The starting design was an antibody Fv whose VH and VL domains sat against a largely β-stranded surface of the target, protein ApaG. All structures and binding outcomes described here were computed, not measured.

Target sequence: MYKAETRGITVTVEPRFVEEESSPGESRYFFAYTVEIVNNGSEQVQLRSRHWRIIDGRGACQEVRGAGVVGKQPVLEPGESFSYTSGCPLTTPDGLMAGSYTMSTVGGESFEAEIPAFSLDSPHLRRVVH

Starting design: VH: QVQLQESGPGLVKPSETLSLTCTVSGFSISYFGSHWVRQAPGKGLEWLGVIFITGKRDYNTPFTSRLTISVDTSKNQFSLKLSSVTAADTAVYYCAREIQEYIDHWGQGTLVTVSS VL: EIVLTQSPDFQSVTPKEKVTITCRASQSVDTNLHWYQQKPDQSPKLLIKHATTLESGIPSRFSGSGSGTDFTLTINSLEAEDAATYYCQQNYNYPVTFGQGTKLEIK

The predicted pose of the binder on its target:
Amino acid sequence: MYKAETRGITVTVEPRFVEEESSPGESRYFFAYTVEIVNNGSEQVQLRSRHWRIIDGRGACQEVRGAGVVGKQPVLEPGESFSYTSGCPLTTPDGLMAGSYTMSTVGGESFEAEIPAFSLDSPHLRRVVH
Amino acid sequence: QVQLQESGPGLVKPSETLSLTCTVSGFSISYFGSHWVRQAPGKGLEWLGVIFITGKRDYNTPFTSRLTISVDTSKNQFSLKLSSVTAADTAVYYCAREIQEYIDHWGQGTLVTVSS
Amino acid sequence: EIVLTQSPDFQSVTPKEKVTITCRASQSVDTNLHWYQQKPDQSPKLLIKHATTLESGIPSRFSGSGSGTDFTLTINSLEAEDAATYYCQQNYNYPVTFGQGTKLEIK
């Protein structure tokens, strides 16, 4: 649904609200997001680390930085892809995520592949008249 | 309510295998990292390892030859087996869940004593 | 392996006092550094995640700062119930490691 491309690396994100992991009465809202990373470039890359910025419905910002994704640092040949699903707990019924992956090339160069900004939306969001 | 509960024998003989199970409720282990951490009496926290639903496992270096962590998603459980135990393995064992690289919930802990 | 060294190991403190605990990493962990409180005979409890973000339900007198190798946990006005052992933890690289702990006692 959401897509960005950096140097041939295409990042696609599909977020969803997970009702069974959520408890609105306790201000617990859990979102899953599935990421697909496709190497449409001409050179092998390896995902080294990730950086997420997470903004909740009250505007509070949290940053997450870690090596790899789901315990892996995938190596992508030209034309290869990697997909994973992870979660984001919020105390608000909505929010926003954005970020980047640090990628390295065979030659040792590092660059940041953009993760498209995407909204986290739940059916429990209070109605706002604008 | 999110809960993690350790279970297993509190007494294990030297050279045998220590076996523990963490039963979780209020959440599915599918979205989280599943950790084991121990604390010897009067000592600090020592990380043992983690398992993800993908089957990816990582163990602390001293335990790589003796430790197995496994997951059973149908029972919403994960487990620890530590072989060839000695008195040095006497500790409180915690299971813990990870999201976004921090542990947000810990089990109550279970004391395991290694004694003949 | 990334070694986390806390300072001090032990501190006797008076209520209402500002308390500072430091954690130094042997190499950079970016902001992947988390703080836990452990009271006697209890499980650890998350206080601060990713160096500076207060966990939901934790009193605002707790705060965290730092990045890279040098991190600080601050209790701005100590309460009696804050007597505990405090641990820093990194998950930037495996193996996950904890600091040795800082024990706070009330005078």
């Amino acid at each position: 649904m959401y897509k960005a491309e950096t140097r041939g690396i295409t990042v696609t994100v599909e977020p969803r609200f997970v009702e069974e992991e959520s408890s609105p009465g306790e201000s617990r809202y859990f979102f899953a997001y599935t990421v697909e990373i496709v190497n449409n470039g001409s050179e092998q890359v390896q995902l080294r680390s990730r950086h997420w910025r997470i903004i909740d419905g009250r505007g509070a910002c949290q940053e997450v930085r870690g090596a790899g994704v789901v315990g892996k640092q995938p190596v992508l040949e030209p034309g290869e892809s990697f997909s994973y699903t992870s979660g984001c707990p919020l105390t608000t019924p909505d929010g926003l995520m954005a970020g980047s992956y640090t990628m390295s090339t065979v030659g040792g160069e590092s660059f940041e592949a953009e993760i498209p900004a995407f909204s986290l939306d739940s059916p429990h969001l209070r109605r706002v008249v604008h | 309510q999110v809960q993690l509960q350790e279970s297993g024998p509190g007494l294990v003989k030297p050279s045998e295998t220590l076996s523990l199970t963490c039963t979780v409720s209020g959440f599915s282990i599918s979205y989280f990292g599943s950790h084991w951490v121990r604390q010897a009496p009067g000592k600090g926290l020592e990380w043992l390892g983690v398992i993800f639903i993908t089957g990816k496992r990582d163990y602390n270096t001293p335990f790589t030859s003796r430790l197995t962590i496994s997951v059973d998603t149908s029972k919403n459980q994960f487990s620890l087996k530590l072989s060839s135990v000695t008195a040095a393995d006497t500790a409180v064992y915690y299971c813990a869940r990870e999201i976004q690289e921090y542990i947000d919930h810990w089990g109550q802990g279970t004391l395991v004593t290694v004694s003949s | 392996e990334i070694v986390l060294t806390q300072s001090p190991d032990f501190q006797s403190v008076t209520p209402k006092e500002k308390v500072t605990i430091t954690c130094r990493a042997s190499q950079s962990v970016d902001t992947n550094l988390h703080w836990y409180q452990q009271k006697p005979d209890q499980s650890p409890k998350l206080l601060i995640k990713h160096a500076t973000t207060l966990e939901s339900g934790i009193p605002s007198r707790f705060s965290g700062s730092g990045s890279g190798t040098d991190f600080t946990l601050t209790i701005n006005s100590l309460e009696a119930e804050d007597a505990a052992t405090y641990y820093c933890q990194q998950n930037y690289n495996y193996p996950v490691t904890f600091g040795q702990g800082t024990k706070l006692e009330i005078k």

Numbering is sequential along each chain. Binder residues are marked VH or VL, and unmarked residues belong to ApaG.

In CDR-H1, VH Tyr31 lay against Val18, Glu21, Phe30 and Ala32 and hydrogen-bonded to Arg16. In CDR-H3, VH Ile99 covered Gly87 and Pro89, while VH Glu101 formed a salt bridge with Arg50. VL met the strand running from Gln62 to Arg65. This design was the first reference, and only a predicted improvement replaced a reference.

## Design 1: VH p.Gly26Ile

Compared with the reference, VH p.Gly26Ile produced looser predicted binding. The CDR-H1 glycine had grazed Arg28, and isoleucine added only glancing contacts with Glu20 and Glu21. New hydrogen bonds appeared nearby, so the contacts did not explain the decline.

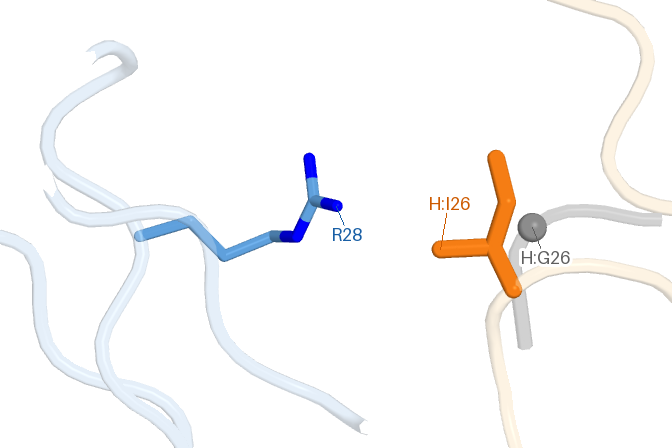
VH p.Gly26Ile, with the old residue in gray, the new in orange and target Arg28 in blue. In every panel, a dashed line is a polar contact in that particular model; the text follows the consensus of the predictions, so the two can differ.

## Design 2: VH p.Phe27Val

VH p.Phe27Val made the Fv a far poorer predicted binder. The phenylalanine had only brushed Glu21, yet the variant could not be placed reliably on ApaG. The ring may have supported the shape of CDR-H1.

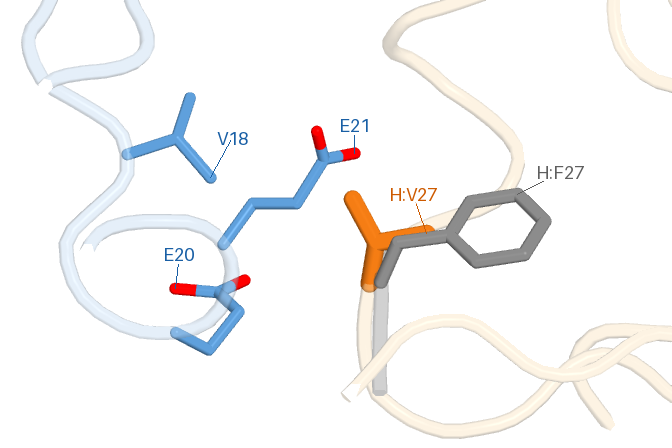
VH p.Phe27Val near target Val18, Glu20 and Glu21, with the old binder laid onto the new pose.

## Design 3: VH p.Phe32Glu

After VH p.Phe32Glu, predicted affinity was higher. This CDR-H1 position traded packing against Phe30 for a hydrogen bond to Ser86, and VH Phe27 took up contact with Phe30. Adding a polar bond while keeping that ring covered may have outweighed the hydrogen bonds lost to Arg16 and Gln62. This design became the reference.

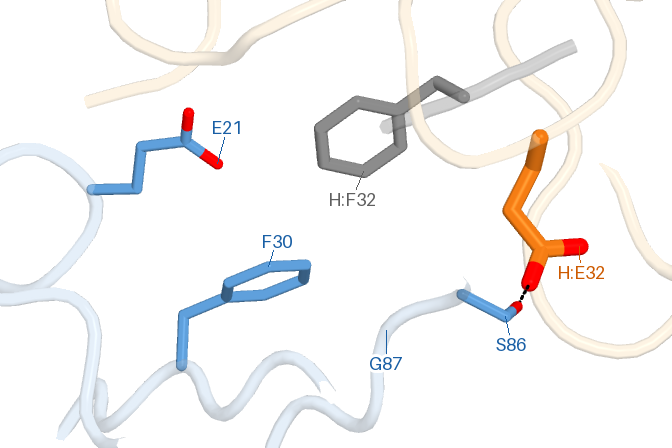
VH p.Phe32Glu with target Glu21, Phe30, Ser86 and Gly87.

## Design 4: VH p.Lys56Thr + VL p.Asn93Asp

The VH p.Lys56Thr + VL p.Asn93Asp variant was predicted to bind about as well as the reference. In CDR-H2, threonine rested on Gly71 and Lys72 as lysine had. Neither residue at VL position 93, in CDR-L3, engaged ApaG steadily.

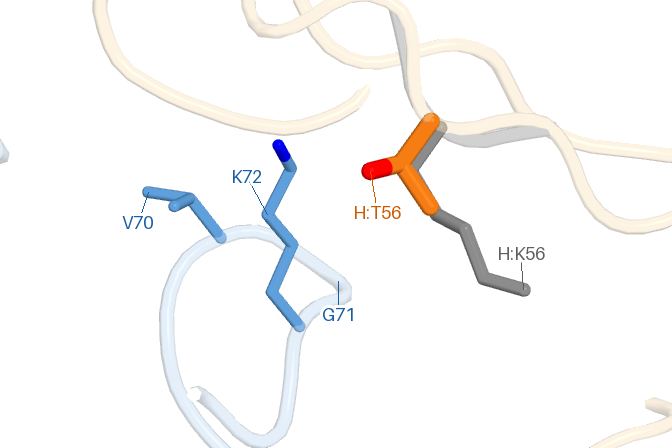
VH p.Lys56Thr with target Val70, Gly71 and Lys72.

## Design 5: VH p.Glu32Leu + VH p.Gln100Glu

For VH p.Glu32Leu + VH p.Gln100Glu, the prediction was far looser binding. No dependable binding geometry emerged. Leucine could not keep the hydrogen bond to Ser86, and glutamate put a charge where VH Gln100 had lain against nonpolar Val64. Either could have been responsible.

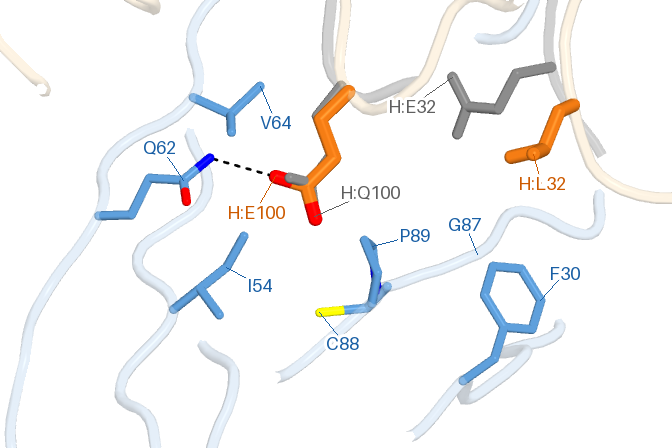
VH p.Glu32Leu + VH p.Gln100Glu with target Phe30, Ile54, Gln62 and Val64.

## Design 6: VL p.Asn32Gln

Of the reference and the VL p.Asn32Gln variant, the better predicted binder was the reference, by far. The CDR-L1 asparagine had hydrogen-bonded to the Arg65 backbone, whereas the variant's placement was uncertain. A strand backbone offers little give, so the extra methylene probably spoiled the fit.

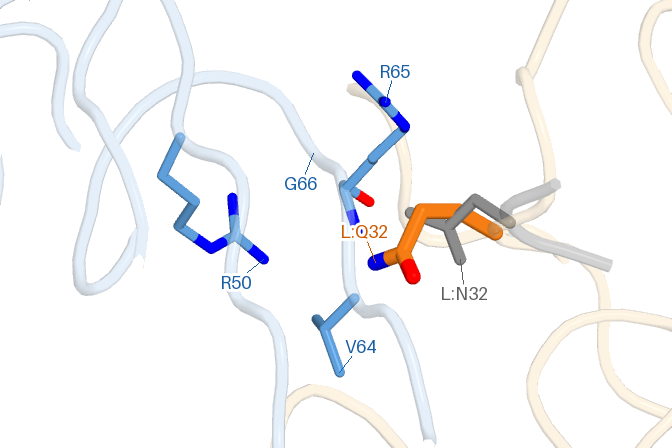
VL p.Asn32Gln with target Arg50, Val64, Arg65 and Gly66.

## Design 7: VH p.Glu101Asp

VH p.Glu101Asp produced tighter modelled binding than the reference. Aspartate kept the salt bridge to Arg50 but shed the packing against Arg50 and Gly66, while VH Glu32 gained a hydrogen bond to the Gly87 backbone. The shorter acid may have let VH seat better. The mutation was carried forward.

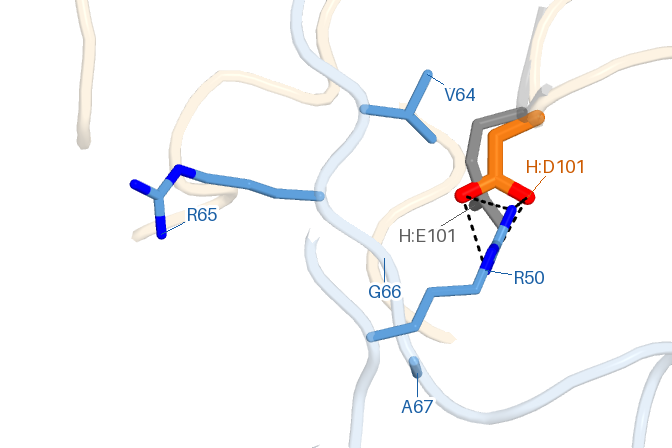
VH p.Glu101Asp with target Arg50 and Val64 through Ala67.

## Design 8: VH p.Phe52Tyr + VL p.Thr53Ile

Relative to the reference, VH p.Phe52Tyr + VL p.Thr53Ile gave a poorer predicted binder. Either CDR-H2 ring lay on Val70 and Gly71. In CDR-L2, threonine had skimmed Gln62, and isoleucine also skimmed Cys61. VH Thr54 left Lys72, but other contacts formed, leaving the cause unclear.

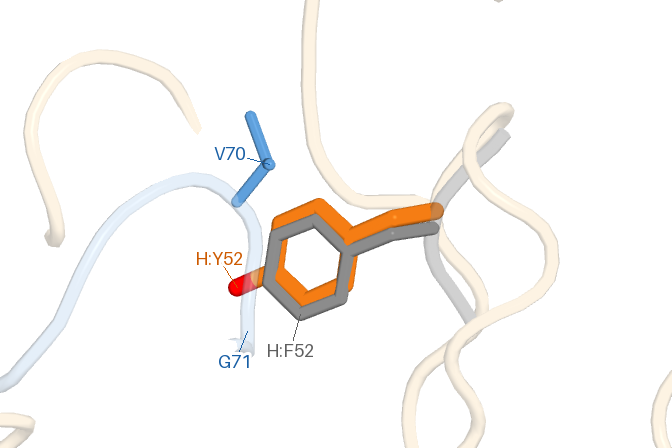
VH p.Phe52Tyr with target Val70 and Gly71.

## Design 9: VL p.Asp30Gln

After VL p.Asp30Gln, computed affinity was about the same. Both CDR-L1 side chains leaned on Arg65, suggesting that this contact did not require a negative charge.

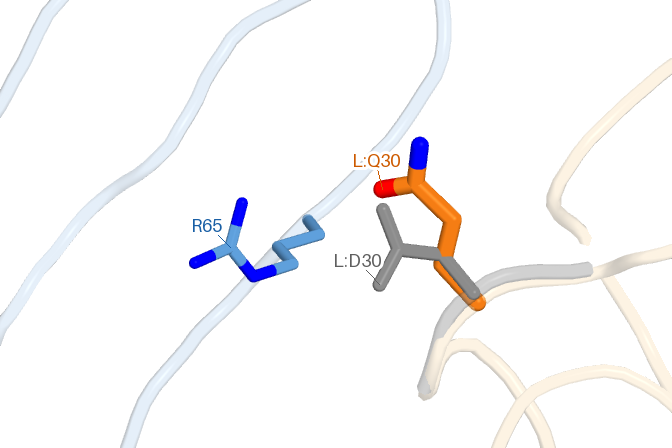
VL p.Asp30Gln with target Arg65.

## Design 10: VH p.Tyr31Lys

The VH p.Tyr31Lys variant was predicted to bind far worse. Lysine still touched Phe30 and formed a salt bridge with Glu21, but lost tyrosine's hydrogen bond to Arg16 and its packing against Ala32 and Thr85. The VH Ser28 backbone also released Glu21. A charge pair apparently could not replace the broad aromatic surface.

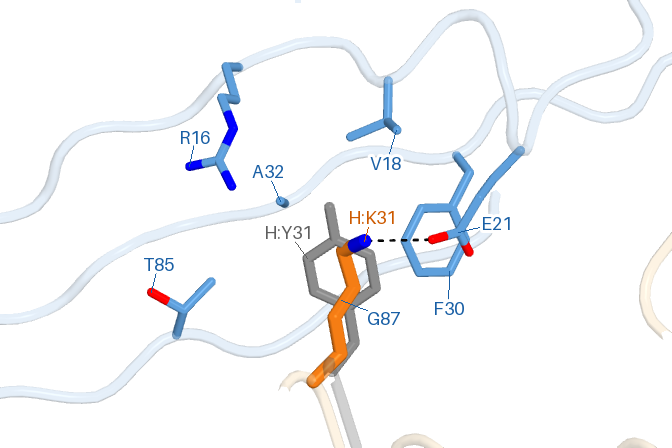
VH p.Tyr31Lys with target Arg16, Glu21, Phe30, Ala32 and Thr85.

## Design 11: VH p.Phe52Tyr

Alone, VH p.Phe52Tyr left expected binding on par with the reference. The ring still covered Val70 and Gly71, and its hydroxyl added no bond. VH Thr54 again left Lys72, so the decline in design 8 more likely came from VL p.Thr53Ile or the combination.

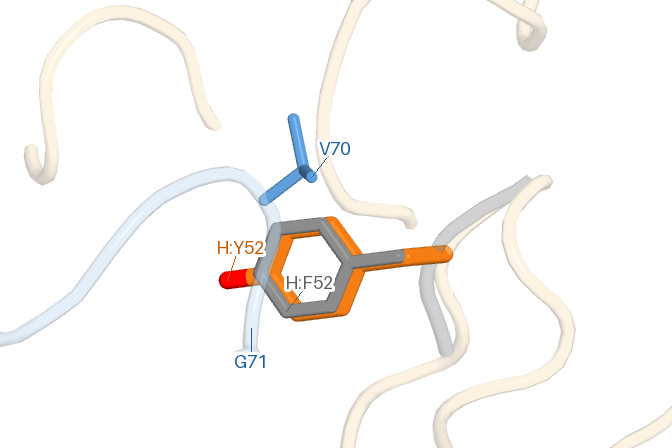
VH p.Phe52Tyr beside target Val70 and Gly71.

## Design 12: VH p.Ser30His + VH p.Glu32Thr

Between the reference and VH p.Ser30His + VH p.Glu32Thr, the prediction favored the reference. Histidine, like serine, scarcely reached Thr85. Threonine made no lasting contact, giving up glutamate's hydrogen bonds to Ser86 and Gly87. That loss was a plausible cause, although neither mutation was tried alone.

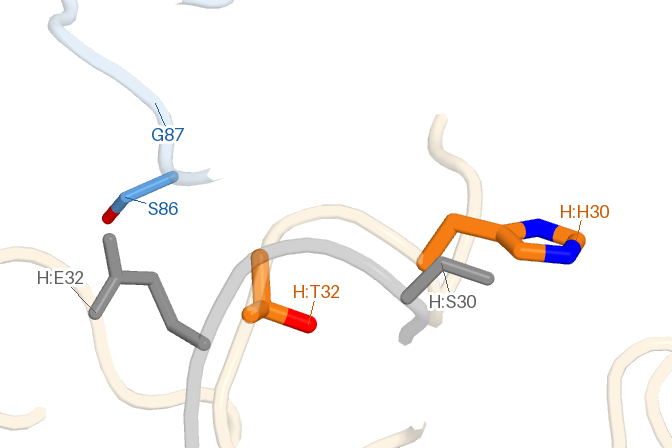
VH p.Ser30His + VH p.Glu32Thr with target Ser86 and Gly87.

## Design 13: VH p.Glu32Tyr + VH p.Gln100Leu

VH p.Glu32Tyr + VH p.Gln100Leu produced tighter predicted binding. Tyrosine exchanged the bonds to Ser86 and Gly87 for packing against Phe30. Leucine kept glutamine's contact with Val64 and reached Ile54 too, matching an aliphatic side chain to an aliphatic patch. Their contributions could not be separated, and both entered the reference.

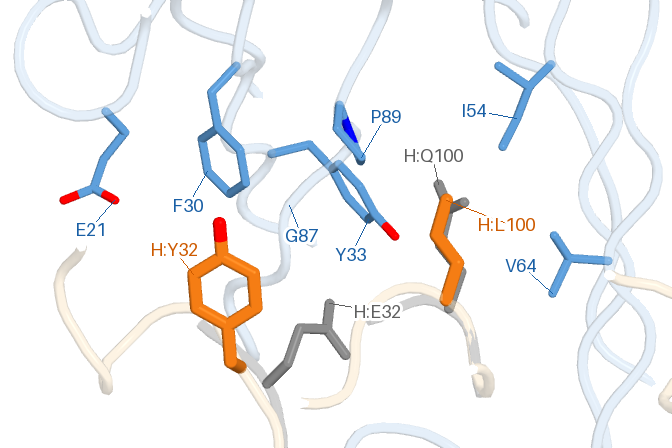
VH p.Glu32Tyr + VH p.Gln100Leu with target Phe30, Ile54 and Val64.

## Design 14: VH p.Thr54Leu + VL p.Thr31Tyr

VH p.Thr54Leu + VL p.Thr31Tyr gave a roughly equivalent predicted binder. The CDR-H2 position switched from Val70 to Tyr84, perhaps an even hydrophobic trade. The CDR-L1 position lost only a faint contact with Glu63.

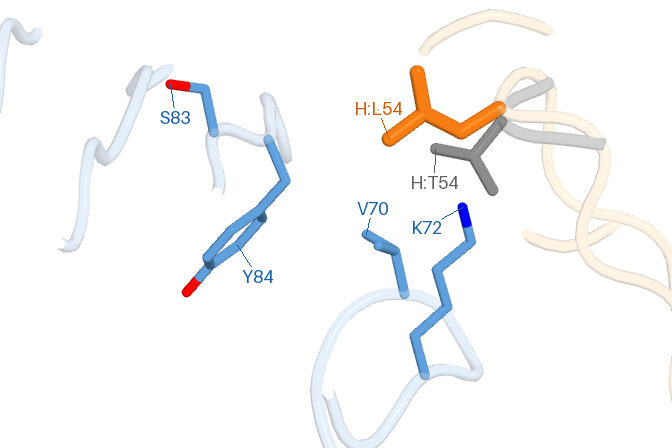
VH p.Thr54Leu with target Val70, Lys72, Ser83 and Tyr84.

## Design 15: VH p.Lys56Thr + VL p.Asn91Arg

After VH p.Lys56Thr + VL p.Asn91Arg, predicted affinity was slightly higher. Threonine preserved the contacts with Gly71 and Lys72. In CDR-L3, where asparagine had no steady partner, arginine hydrogen-bonded to the Ala67 backbone but approached Arg50, whose like charge may have limited the gain. Both mutations were kept.

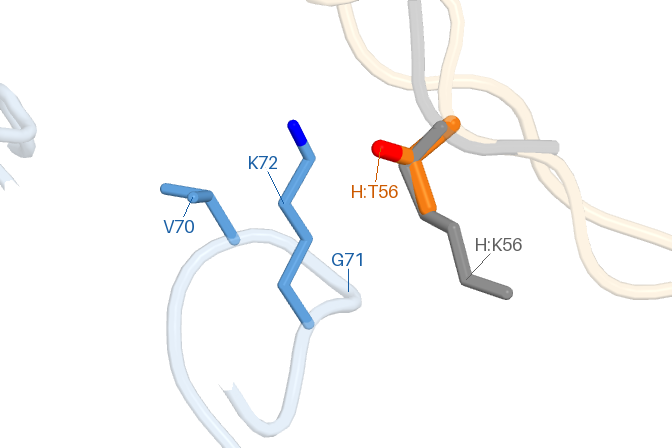
VH p.Lys56Thr beside target Val70, Gly71 and Lys72.

## Design 16: VL p.Thr31His

The VL p.Thr31His variant was modelled to bind about as well as the reference. Histidine, like threonine, merely grazed Glu63. VL Asp30 gained a salt bridge with Arg65, while VH Leu100 lost contact with Val64.

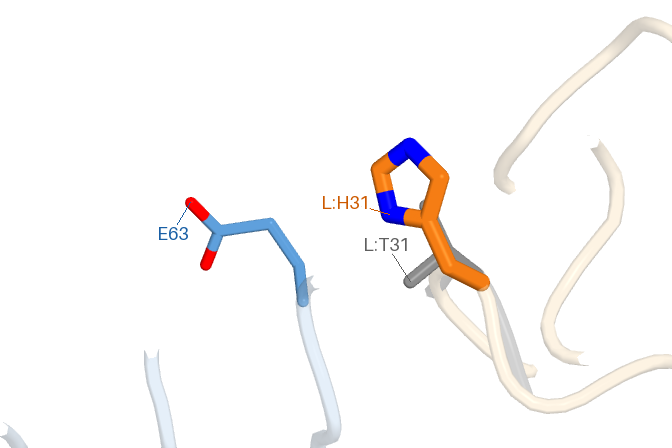
VL p.Thr31His with target Glu63.

## Design 17: VH p.Phe52Tyr + VL p.Thr31Asn

For VH p.Phe52Tyr + VL p.Thr31Asn, expected binding was level with the reference. The ring stayed on Val70 and Gly71, and asparagine turned a light touch on Glu63 into a hydrogen bond to its backbone. Arg65 gained a salt bridge with VL Asp30 but lost VL Tyr92, so the changes may have cancelled.

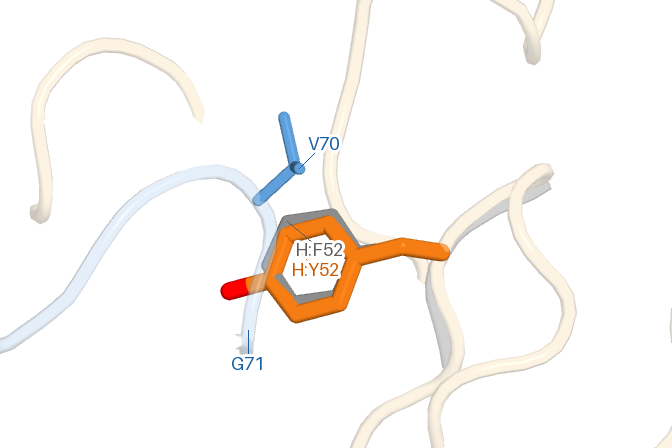
VH p.Phe52Tyr near target Val70 and Gly71.

## The final design

Design 15 was the best overall and was predicted to bind far better than the start, with a confidently modelled interface. It carried VH p.Phe32Tyr + VH p.Lys56Thr + VH p.Gln100Leu + VH p.Glu101Asp + VL p.Asn91Arg.

Final sequence: VH: QVQLQESGPGLVKPSETLSLTCTVSGFSISYYGSHWVRQAPGKGLEWLGVIFITGTRDYNTPFTSRLTISVDTSKNQFSLKLSSVTAADTAVYYCAREILDYIDHWGQGTLVTVSS VL: EIVLTQSPDFQSVTPKEKVTITCRASQSVDTNLHWYQQKPDQSPKLLIKHATTLESGIPSRFSGSGSGTDFTLTINSLEAEDAATYYCQQRYNYPVTFGQGTKLEIK

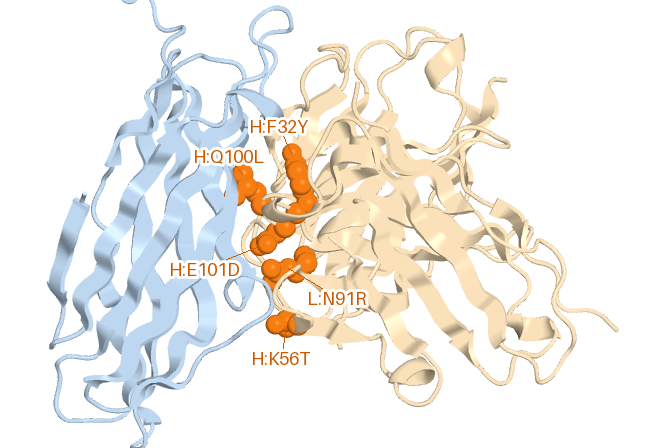
The final complex, with ApaG in pale blue, the Fv in pale orange and side chains differing from the start as orange spheres.

## What ApaG wanted from a binder

The predictions favored aromatic and aliphatic cover around Phe30, supplied by VH Tyr31, VH Tyr32 and VH Ile99, together with VH Leu100 on Ile54 and Val64. VH position 32 also accepted a hydrogen-bonding glutamate, and either phenylalanine or tyrosine served at VH position 52. The preferred polar anchors were short: VH Asp101 against Arg50 and VL Asn32 against the Arg65 backbone. VL positions 30 and 31 tolerated substitution with little effect.

The predictions argued against shrinking VH Phe27 to valine, replacing VH Tyr31 with lysine, lengthening VL Asn32 or adding bulk at VH Gly26. Less certainly, because these came in pairs, they disfavored leucine or threonine at VH position 32, an acid at VH position 100 and isoleucine at VL position 53.